# Editing a minibinder against TXN2

The target is TXN2 from Flustrina: MALRQTAFKILNGKVWGQSLKCQQVVGRLHHGMQQRFIQTSLTNLDKFEVINIQDEKHFEEHVTQSKTPVVLDFHATWCGPCKLLAPRLEKVLSNHANPVNLVKVDVDKFEDLAIKYRVQGVPAIFAIKDGRVVDKFVGLKEEDIIEGFVEKLTS

The starting binder is: DSEERRRLRIIIIIEIRRLNAEKEEIKKEMQKIQNNDNGYSYEMRYLFEILFMIIIMIRFYEKLLEEIDD

Here is the predicted structure of the unmutated complex.
Amino acid sequence: MALRQTAFKILNGKVWGQSLKCQQVVGRLHHGMQQRFIQTSLTNLDKFEVINIQDEKHFEEHVTQSKTPVVLDFHATWCGPCKLLAPRLEKVLSNHANPVNLVKVDVDKFEDLAIKYRVQGVPAIFAIKDGRVVDKFVGLKEEDIIEGFVEKLTS
Amino acid sequence: DSEERRRLRIIIIIEIRRLNAEKEEIKKEMQKIQNNDNGYSYEMRYLFEILFMIIIMIRFYEKLLEEIDD
Repeated sequence: MALRQTAFKILNGKVWGQSLKCQQVVGRLHHGMQQRFIQTSLTNLDKFEVINIQDEKHFEEHVTQSKTPVVLDFHATWCGPCKLLAPRLEKVLSNHANPVNLVKVDVDKFEDLAIKYRVQGVPAIFAIKDGRVVDKFVGLKEEDIIEGFVEKLTS
Repeated sequence: DSEERRRLRIIIIIEIRRLNAEKEEIKKEMQKIQNNDNGYSYEMRYLFEILFMIIIMIRFYEKLLEEIDD
């Protein structure tokens, strides 16, 4: 009687199409051709996104007009600490109960945005709520500092 | 009128090129400092202020160039 598990796996593929899902459980279920438990994160609640800004309209949509809190990351390709911080941000946000998008802006490509936000160093991380800056930090931070930053933004 | 406009255009282009060269030198200095701290220092803050002034000047000259070509 494995038909229900097979049908459930097909349904999990549908949920996956609505949001990106982690794949950690899939490896344990490979013999069954991959199951739903996969990821408890197969639910529609897993809506965290990483958005690399491509133009001003894209920034307006995902930051200025966002209905949910946003973490805005100003970075540069020459910035070594930026490369270390990015995975820490993604880890904290992916584990956070409330979905908060990470929006990334290259200061060299979007110089006018960097001026508008008065970026004074990279990485510069802004907490945005209702299109307004409510908190910020600059430089490399450990995950526990980032966790507190995100908790304040969503509380 | 048209000759004066052409001379002014050349001067503006030269100035934009000079400002872009200065911008690149500032970015090189930022990278040196970035490797020595966590990305926030008085020196880095000062370099960003200079960088932004240069960018604003470039935008001003670019706008003048558009008006001349108009």

All structures and changes in binding described here come from computation, and none has been checked by experiment.

## Round 1: K28R/Q31Y/E62R

Binder Q31 rests on target W78, while K28 and E62 have no steady partner. What does a ring at 31, with two new arginines, do?

It brings a predicted gain, and this becomes the working design. Y31 stays on W78, plausibly offering it more surface, and neither arginine engages. Binder Q34 gains hydrogen bonds to the backbone of target W78 and G80, although K27 and R59 lose their salt bridges to target E111.

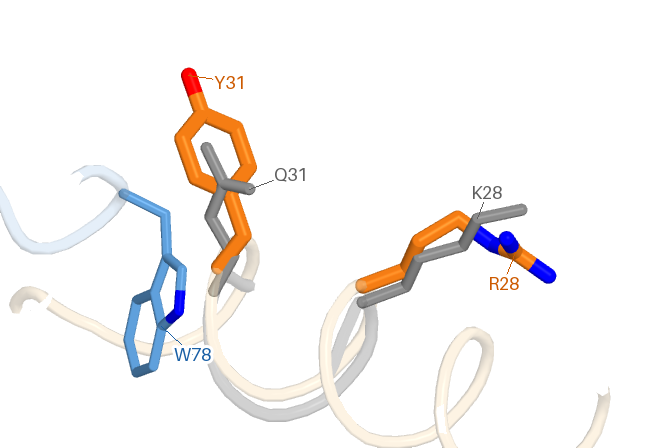
Q31Y and K28R with target W78, showing old side chains in gray, new ones in orange and target residues in blue. These views use one predicted model apiece and draw its polar contacts as dashes; the description keeps to bonds found in a majority of the models.

## Round 2: K32A/E49R/L51F

None of these binder residues holds a steady target contact. Can they be changed freely?

The predicted loss is large, and no reliable bound structure emerges. The earlier contacts do not explain why.

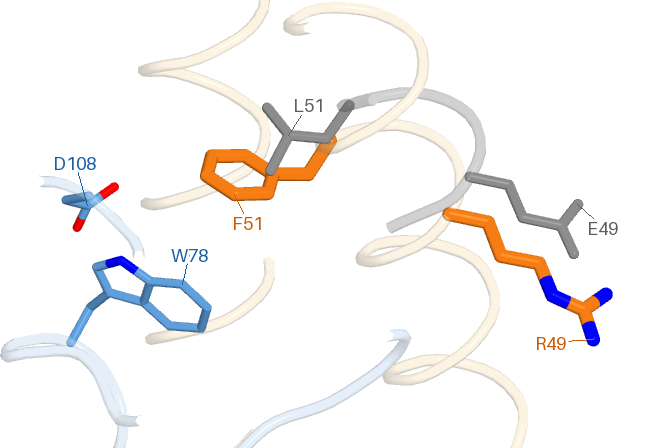
L51F and E49R with target W78 and D108.

## Round 3: K27R/Q34F/R59Q

Binder K27 and R59 pair with target D108 and D112, and Q34 bonds to the backbone of target W78 and G80. How does rewriting these polar anchors turn out?

The effect is computed to be very unfavorable, leaving the placement uncertain. Phenylalanine cannot make the side-chain hydrogen bonds and glutamine cannot make a salt bridge, so either may contribute.

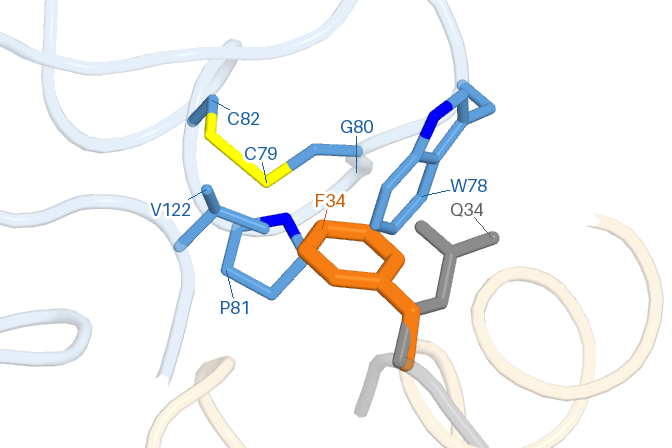
Q34F laid onto the earlier pose, near target W78, C79, G80 and P81.

## Round 4: K23R/K27E/F52M/R59K

Binder K23, K27 and R59 pair with target E111, D108 and D112, while F52 lies against target A114, I115 and V119. What follows from two conservative swaps, a charge reversal and a flexible chain replacing a ring?

This is expected to be a much weaker binder, with no dependable pose. E27 would probably repel D108, and methionine may cover the nonpolar patch less well.

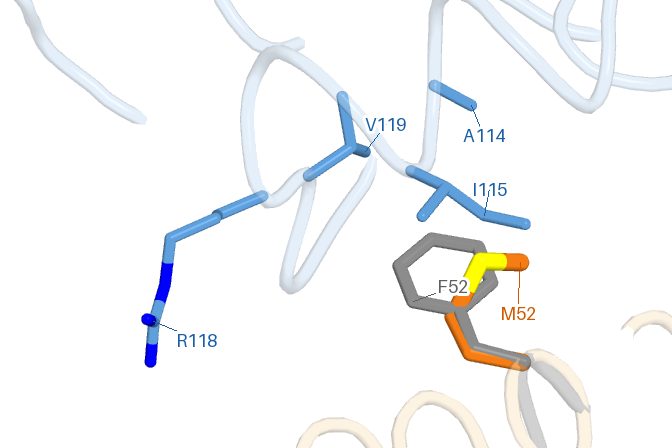
F52M laid onto the earlier pose, near target A114, I115, R118 and V119.

## Round 5: K27L/Q34M/Y40D

Binder K27 pairs with target D108, Q34 bonds to the target backbone, and Y40 touches target Q120 and V138. Do two nonpolar side chains and an aspartate suit these sites?

The predicted effect is strongly negative, and the complex is poorly defined. Leucine and methionine cannot reproduce the polar links at 27 and 34, a likely cost.

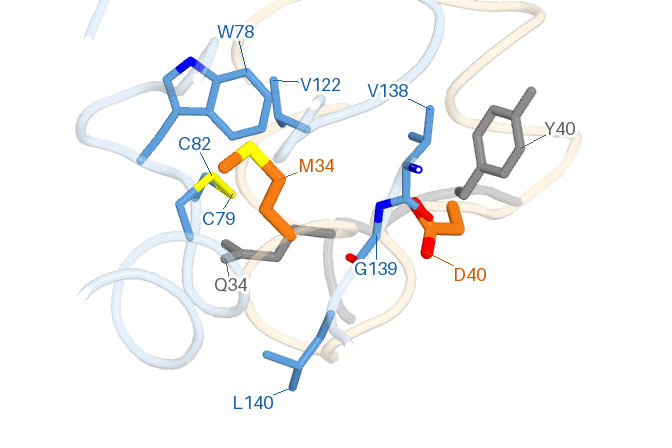
Q34M and Y40D laid onto the earlier pose, near target W78, C79, V138 and G139.

## Round 6: I26V/M30L/F48Q

Binder I26 has no steady partner, M30 touches target W78, and F48 covers target V119 through V122. What happens when that ring turns polar and the other two change modestly?

The change is computed to be favorable, and all three edits enter the working design. In a shifted pose, L30 remains on W78, and Q48 lies against W78, G121 and V122 while hydrogen bonding to the V122 backbone. Binder Y31 also gains a hydrogen bond to target T77. Satisfying exposed backbone may explain the gain, though no edit is isolated.

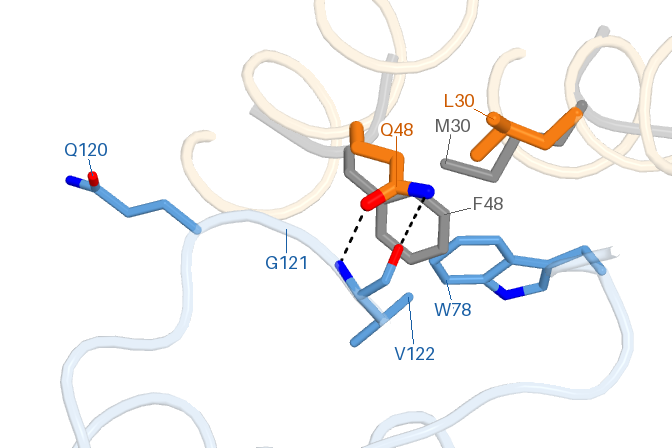
F48Q and M30L with target W78, Q120, G121 and V122, the old binder laid onto the new pose.

## Round 7: Y31W/N35R/G39L

Binder Y31 contacts target W78 and hydrogen bonds to T77, N35 has no steady partner, and G39 grazes target P81. Are larger side chains useful here?

They give a predicted loss. The pose moves, and W31 keeps W78 but not T77, while R35 and L39 find no partner. Binder F52 also leaves W78. Tyrosine's hydroxyl may matter more than extra ring area.

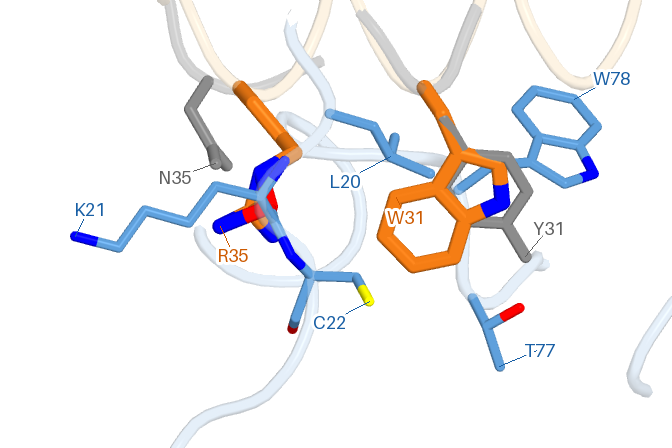
Y31W and N35R near target T77 and W78, the old binder laid onto the new pose.

## Round 8: D37V/E49V/F52W/I55A

Binder F52 sits among target W78, V107 and V119 through G121, and I55 lies on target E111 and I115. D37 has no steady partner, and E49 only brushes target Q120. Can bulk move from 55 to 52, alongside two new valines?

A far weaker binder is expected, and its position is unresolved. Tryptophan may crowd its site while alanine leaves a gap.

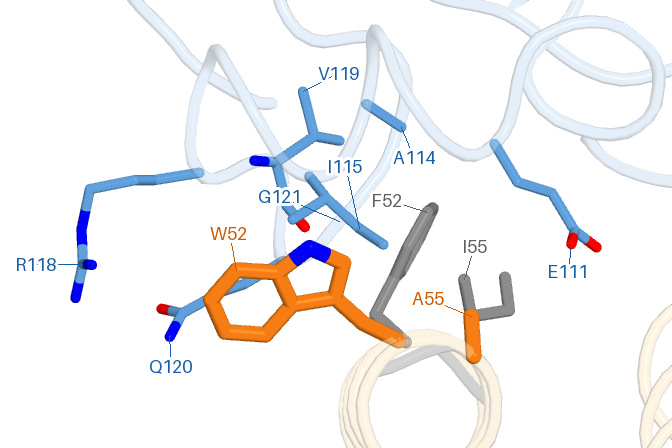
F52W and I55A laid onto the earlier pose, near target E111, I115, V119 and G121.

## Round 9: Q34E/Y40D/R59K

Binder Q34 hydrogen bonds to target K83, Y40 covers target V138 and G139, and R59 pairs with target D112. What do two acids and a lysine change?

Predicted binding stays about level, so the working design stands. The pose shifts, E34 forms a salt bridge with K83, K59 keeps D112, and D40 only skims target P81. The new charge pair may offset the lost ring contacts.

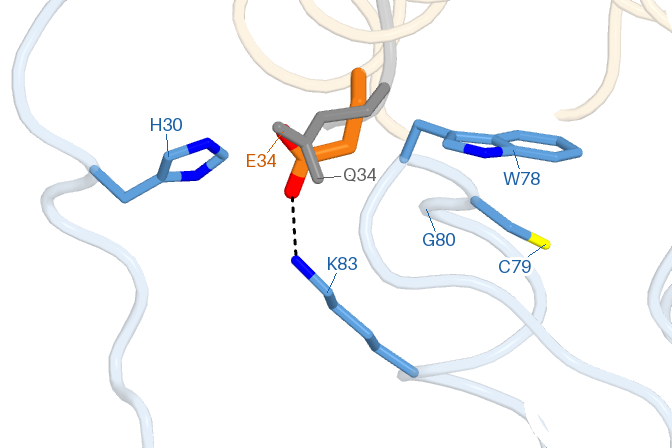
Q34E with target W78, G80 and K83, the old binder laid onto the new pose.

## Round 10: D37T/N38D/Q48L/R59Y

Binder Q48 bonds to the target V122 backbone, and R59 pairs with target D112. D37 has no steady partner, and N38 skims target L84 and L140. How do leucine and tyrosine fare at the polar sites, with two loop edits?

The result is a large predicted loss without a trustworthy pose. Removing both the backbone bond and the salt bridge is a plausible cause.

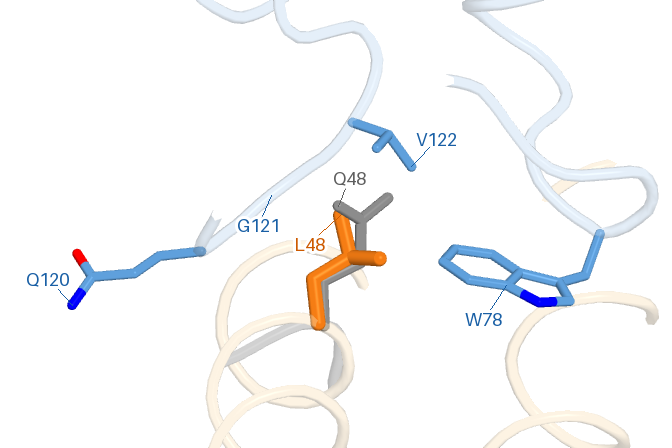
Q48L laid onto the earlier pose, near target W78, G121 and V122.

## Round 11: K23L/G39D/E49R/F52Y

Binder K23 pairs with target E111, and F52 nestles by target V107 and V119. G39 and E49 lightly touch target P81 and Q120. What comes of rearranging charges and adding a hydroxyl at 52?

The predicted effect is sharply negative, and no clear complex forms. L23 cannot pair with E111, and the hydroxyl may fit poorly in a snug site.

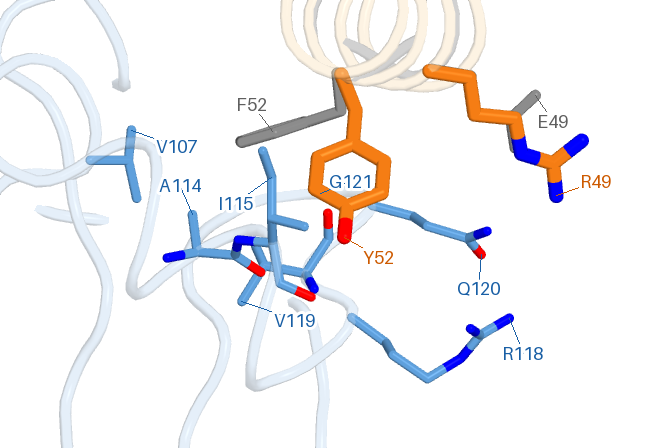
F52Y and E49R laid onto the earlier pose, near target V107, V119, Q120 and G121.

## Round 12: Y40H/F52L/R59H

Binder Y40 covers target V138 and G139, F52 fills the site beside target V119, and R59 pairs with target D112. Will smaller side chains serve?

The combination is computed to be unfavorable. In a shifted pose, L52 keeps the same neighbors, H40 disengages, and H59 hydrogen bonds to D112. Binder K63 picks up a salt bridge to D112, and K23 trades E111 for D108, but the K27 salt bridge and the Y31 hydrogen bond vanish. Those losses may outweigh the replacements.

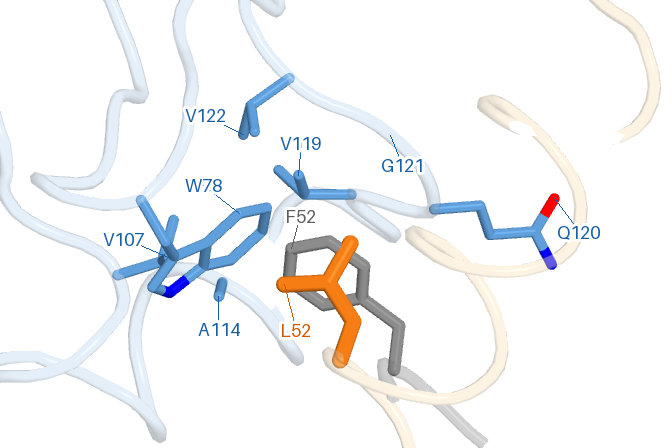
F52L with target W78, V107, V119 and G121.

## Round 13: Y31T/R45V/F52A/R59N

Binder Y31 and F52 both touch target W78, R59 pairs with target D112, and R45 has no steady partner. What if all four shrink?

Binding is predicted to fall steeply, with no credible placement. Losing two rings and a salt bridge probably strips away too much interface.

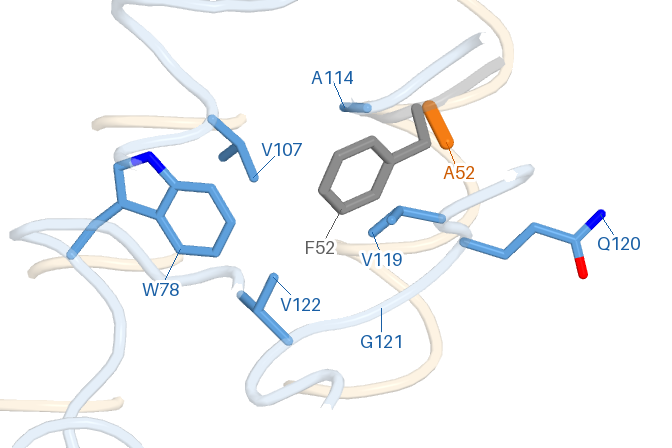
F52A laid onto the earlier pose, near target W78, V107, V119 and G121.

## Round 14: N38D/E49L/I55K

Binder I55 rests on target E111 and I115, while N38 and E49 only graze the target. How does a lysine near the target's acids do, joined by an aspartate and a leucine?

This is expected to be a weaker binder. As the pose shifts, K55 pairs with target D108 and bonds to the V107 backbone, and L49 settles on Q120. However, binder K27 loses D108 and F52 leaves W78, so the new salt bridge seems merely to replace an old one.

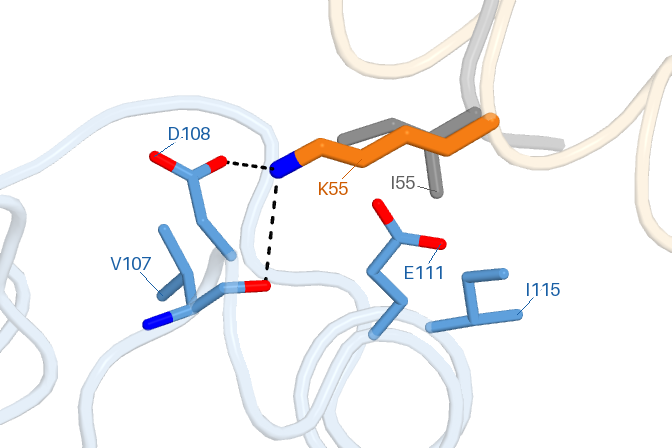
I55K with target V107, D108, E111 and I115.

## Round 15: N35M/M44K/R59H

Binder M44 lies on target P81, R59 pairs with target D112, and N35 has no steady partner. What does moving positive charge from 59 to 44 do, with methionine at 35?

It produces a large predicted loss. K44 leaves P81, H59 keeps only target I115, and M35 makes no steady contact. The shifted binder also loses its hydrogen bonds to target T77 and K83. Lysine likely suits proline's nonpolar ring poorly, and histidine is usually uncharged.

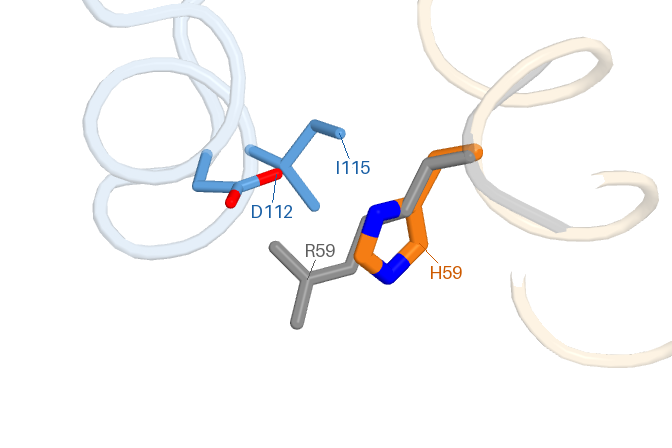
R59H with target D112 and I115, the old binder laid onto the new pose.

## Round 16: K27A/M44G/I55L

Binder K27 touches target W78 and D108, M44 covers target P81, and I55 contacts target E111 and I115. What follows from two truncations and an isomer swap?

The outcome is computed to be highly unfavorable, and the binding mode is uncertain. The truncations probably cost their contacts, and glycine may also loosen the helix.

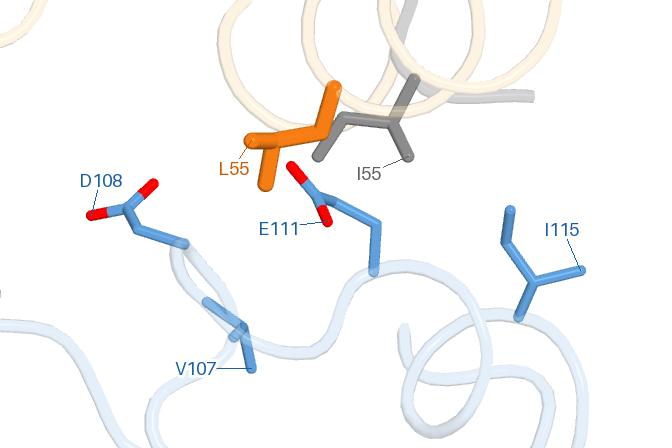
I55L with target V107, D108, E111 and I115.

## Round 17: D37G/L51F/I55L/R59K

Binder L51 now touches target W78, I55 lies on target E111 and I115, and R59 pairs with target D112. D37 has no steady partner. How do a loop glycine and three chemically similar replacements fare?

The predicted effect is positive, making this the working design. F51, L55 and K59 keep their predecessors' partners, and G37 stays free. The contacts do not single out a cause, though F51 may fit W78 better. These three replacements also appeared in losing rounds, so their effect evidently depends on context.

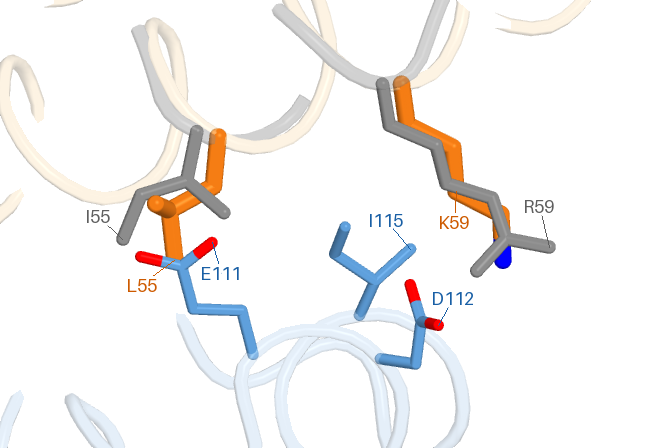
R59K and I55L with target E111, D112 and I115.

## Round 18: Y40H/E49F/F52Y/K59L

Binder Y40 touches target P81 and G139, E49 brushes Q120, F52 sits beside V119, and K59 pairs with D112. What do three different rings and a leucine bring?

They bring a large predicted loss and no well-defined pose. L59 cannot form the salt bridge, and the hydroxyl at 52 is again a suspect.

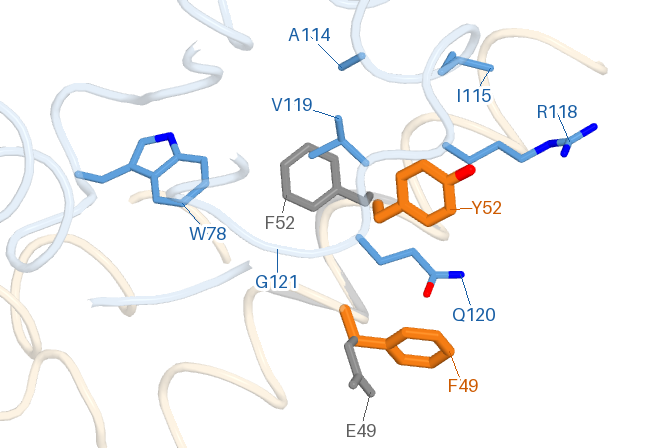
F52Y and E49F laid onto the earlier pose, near target W78, V119, Q120 and G121.

## Round 19: K32A/I56V/E66A

Binder I56 touches target I115, while K32 and E66 have no steady partner. Does trimming them matter?

Predicted binding is essentially unchanged, and the edits are not kept. V56 still reaches I115 and the alanines remain unengaged, which may explain the tolerance.

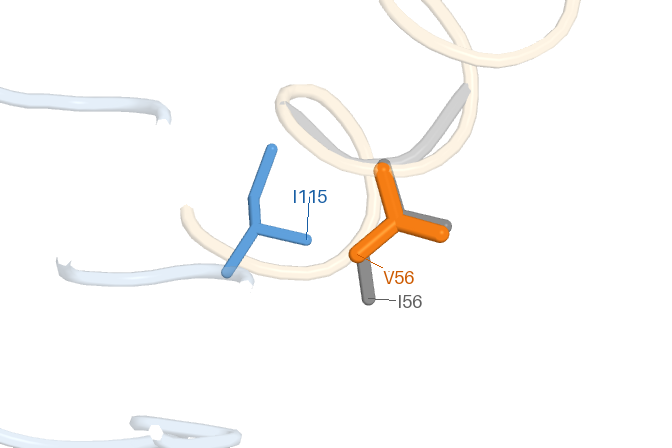
I56V with target I115.

## What the predictions favor

The best design comes from round 17 and carries the edits of rounds 1 and 6 as well. Its interface is confidently modelled, and it is expected to bind far more strongly than the start.

Its sequence is: DSEERRRLRIIIIIEIRRLNAEKEEVKRELYKIQNNGNGYSYEMRYLQEIFFMILIMIKFYRKLLEEIDD

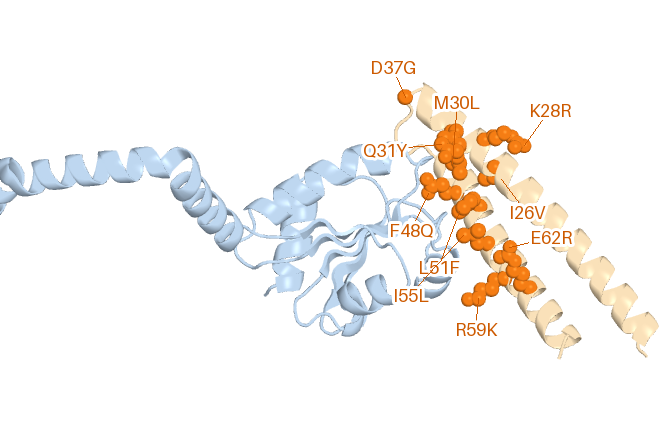
The final complex, with the target in pale blue, the binder in pale orange and side chains changed from the start as orange spheres.

Because edits came in groups, preferences at single positions are inferences. The predictions favor surrounding target W78 with rings and nonpolar surface, here from binder L30, Y31, F51 and F52. Phenylalanine appears best at 52, where every set containing a replacement gives a predicted loss. Binder M44 and Y40 cover target P81, and medium aliphatic side chains at 55 and 56 suit target I115.

The favored polar links join binder Q48 to the target V122 backbone, Y31 to target T77, and glutamine or glutamate at 34 to target K83. The target's acidic E111, D108 and D112 call for lysines at binder 23 and 27 and lysine or arginine at 59.

The predictions argue against removing or reversing those positive charges, making 34 or 48 nonpolar, truncating the packing side chains to alanine or glycine, and adding a contact that displaces an existing one.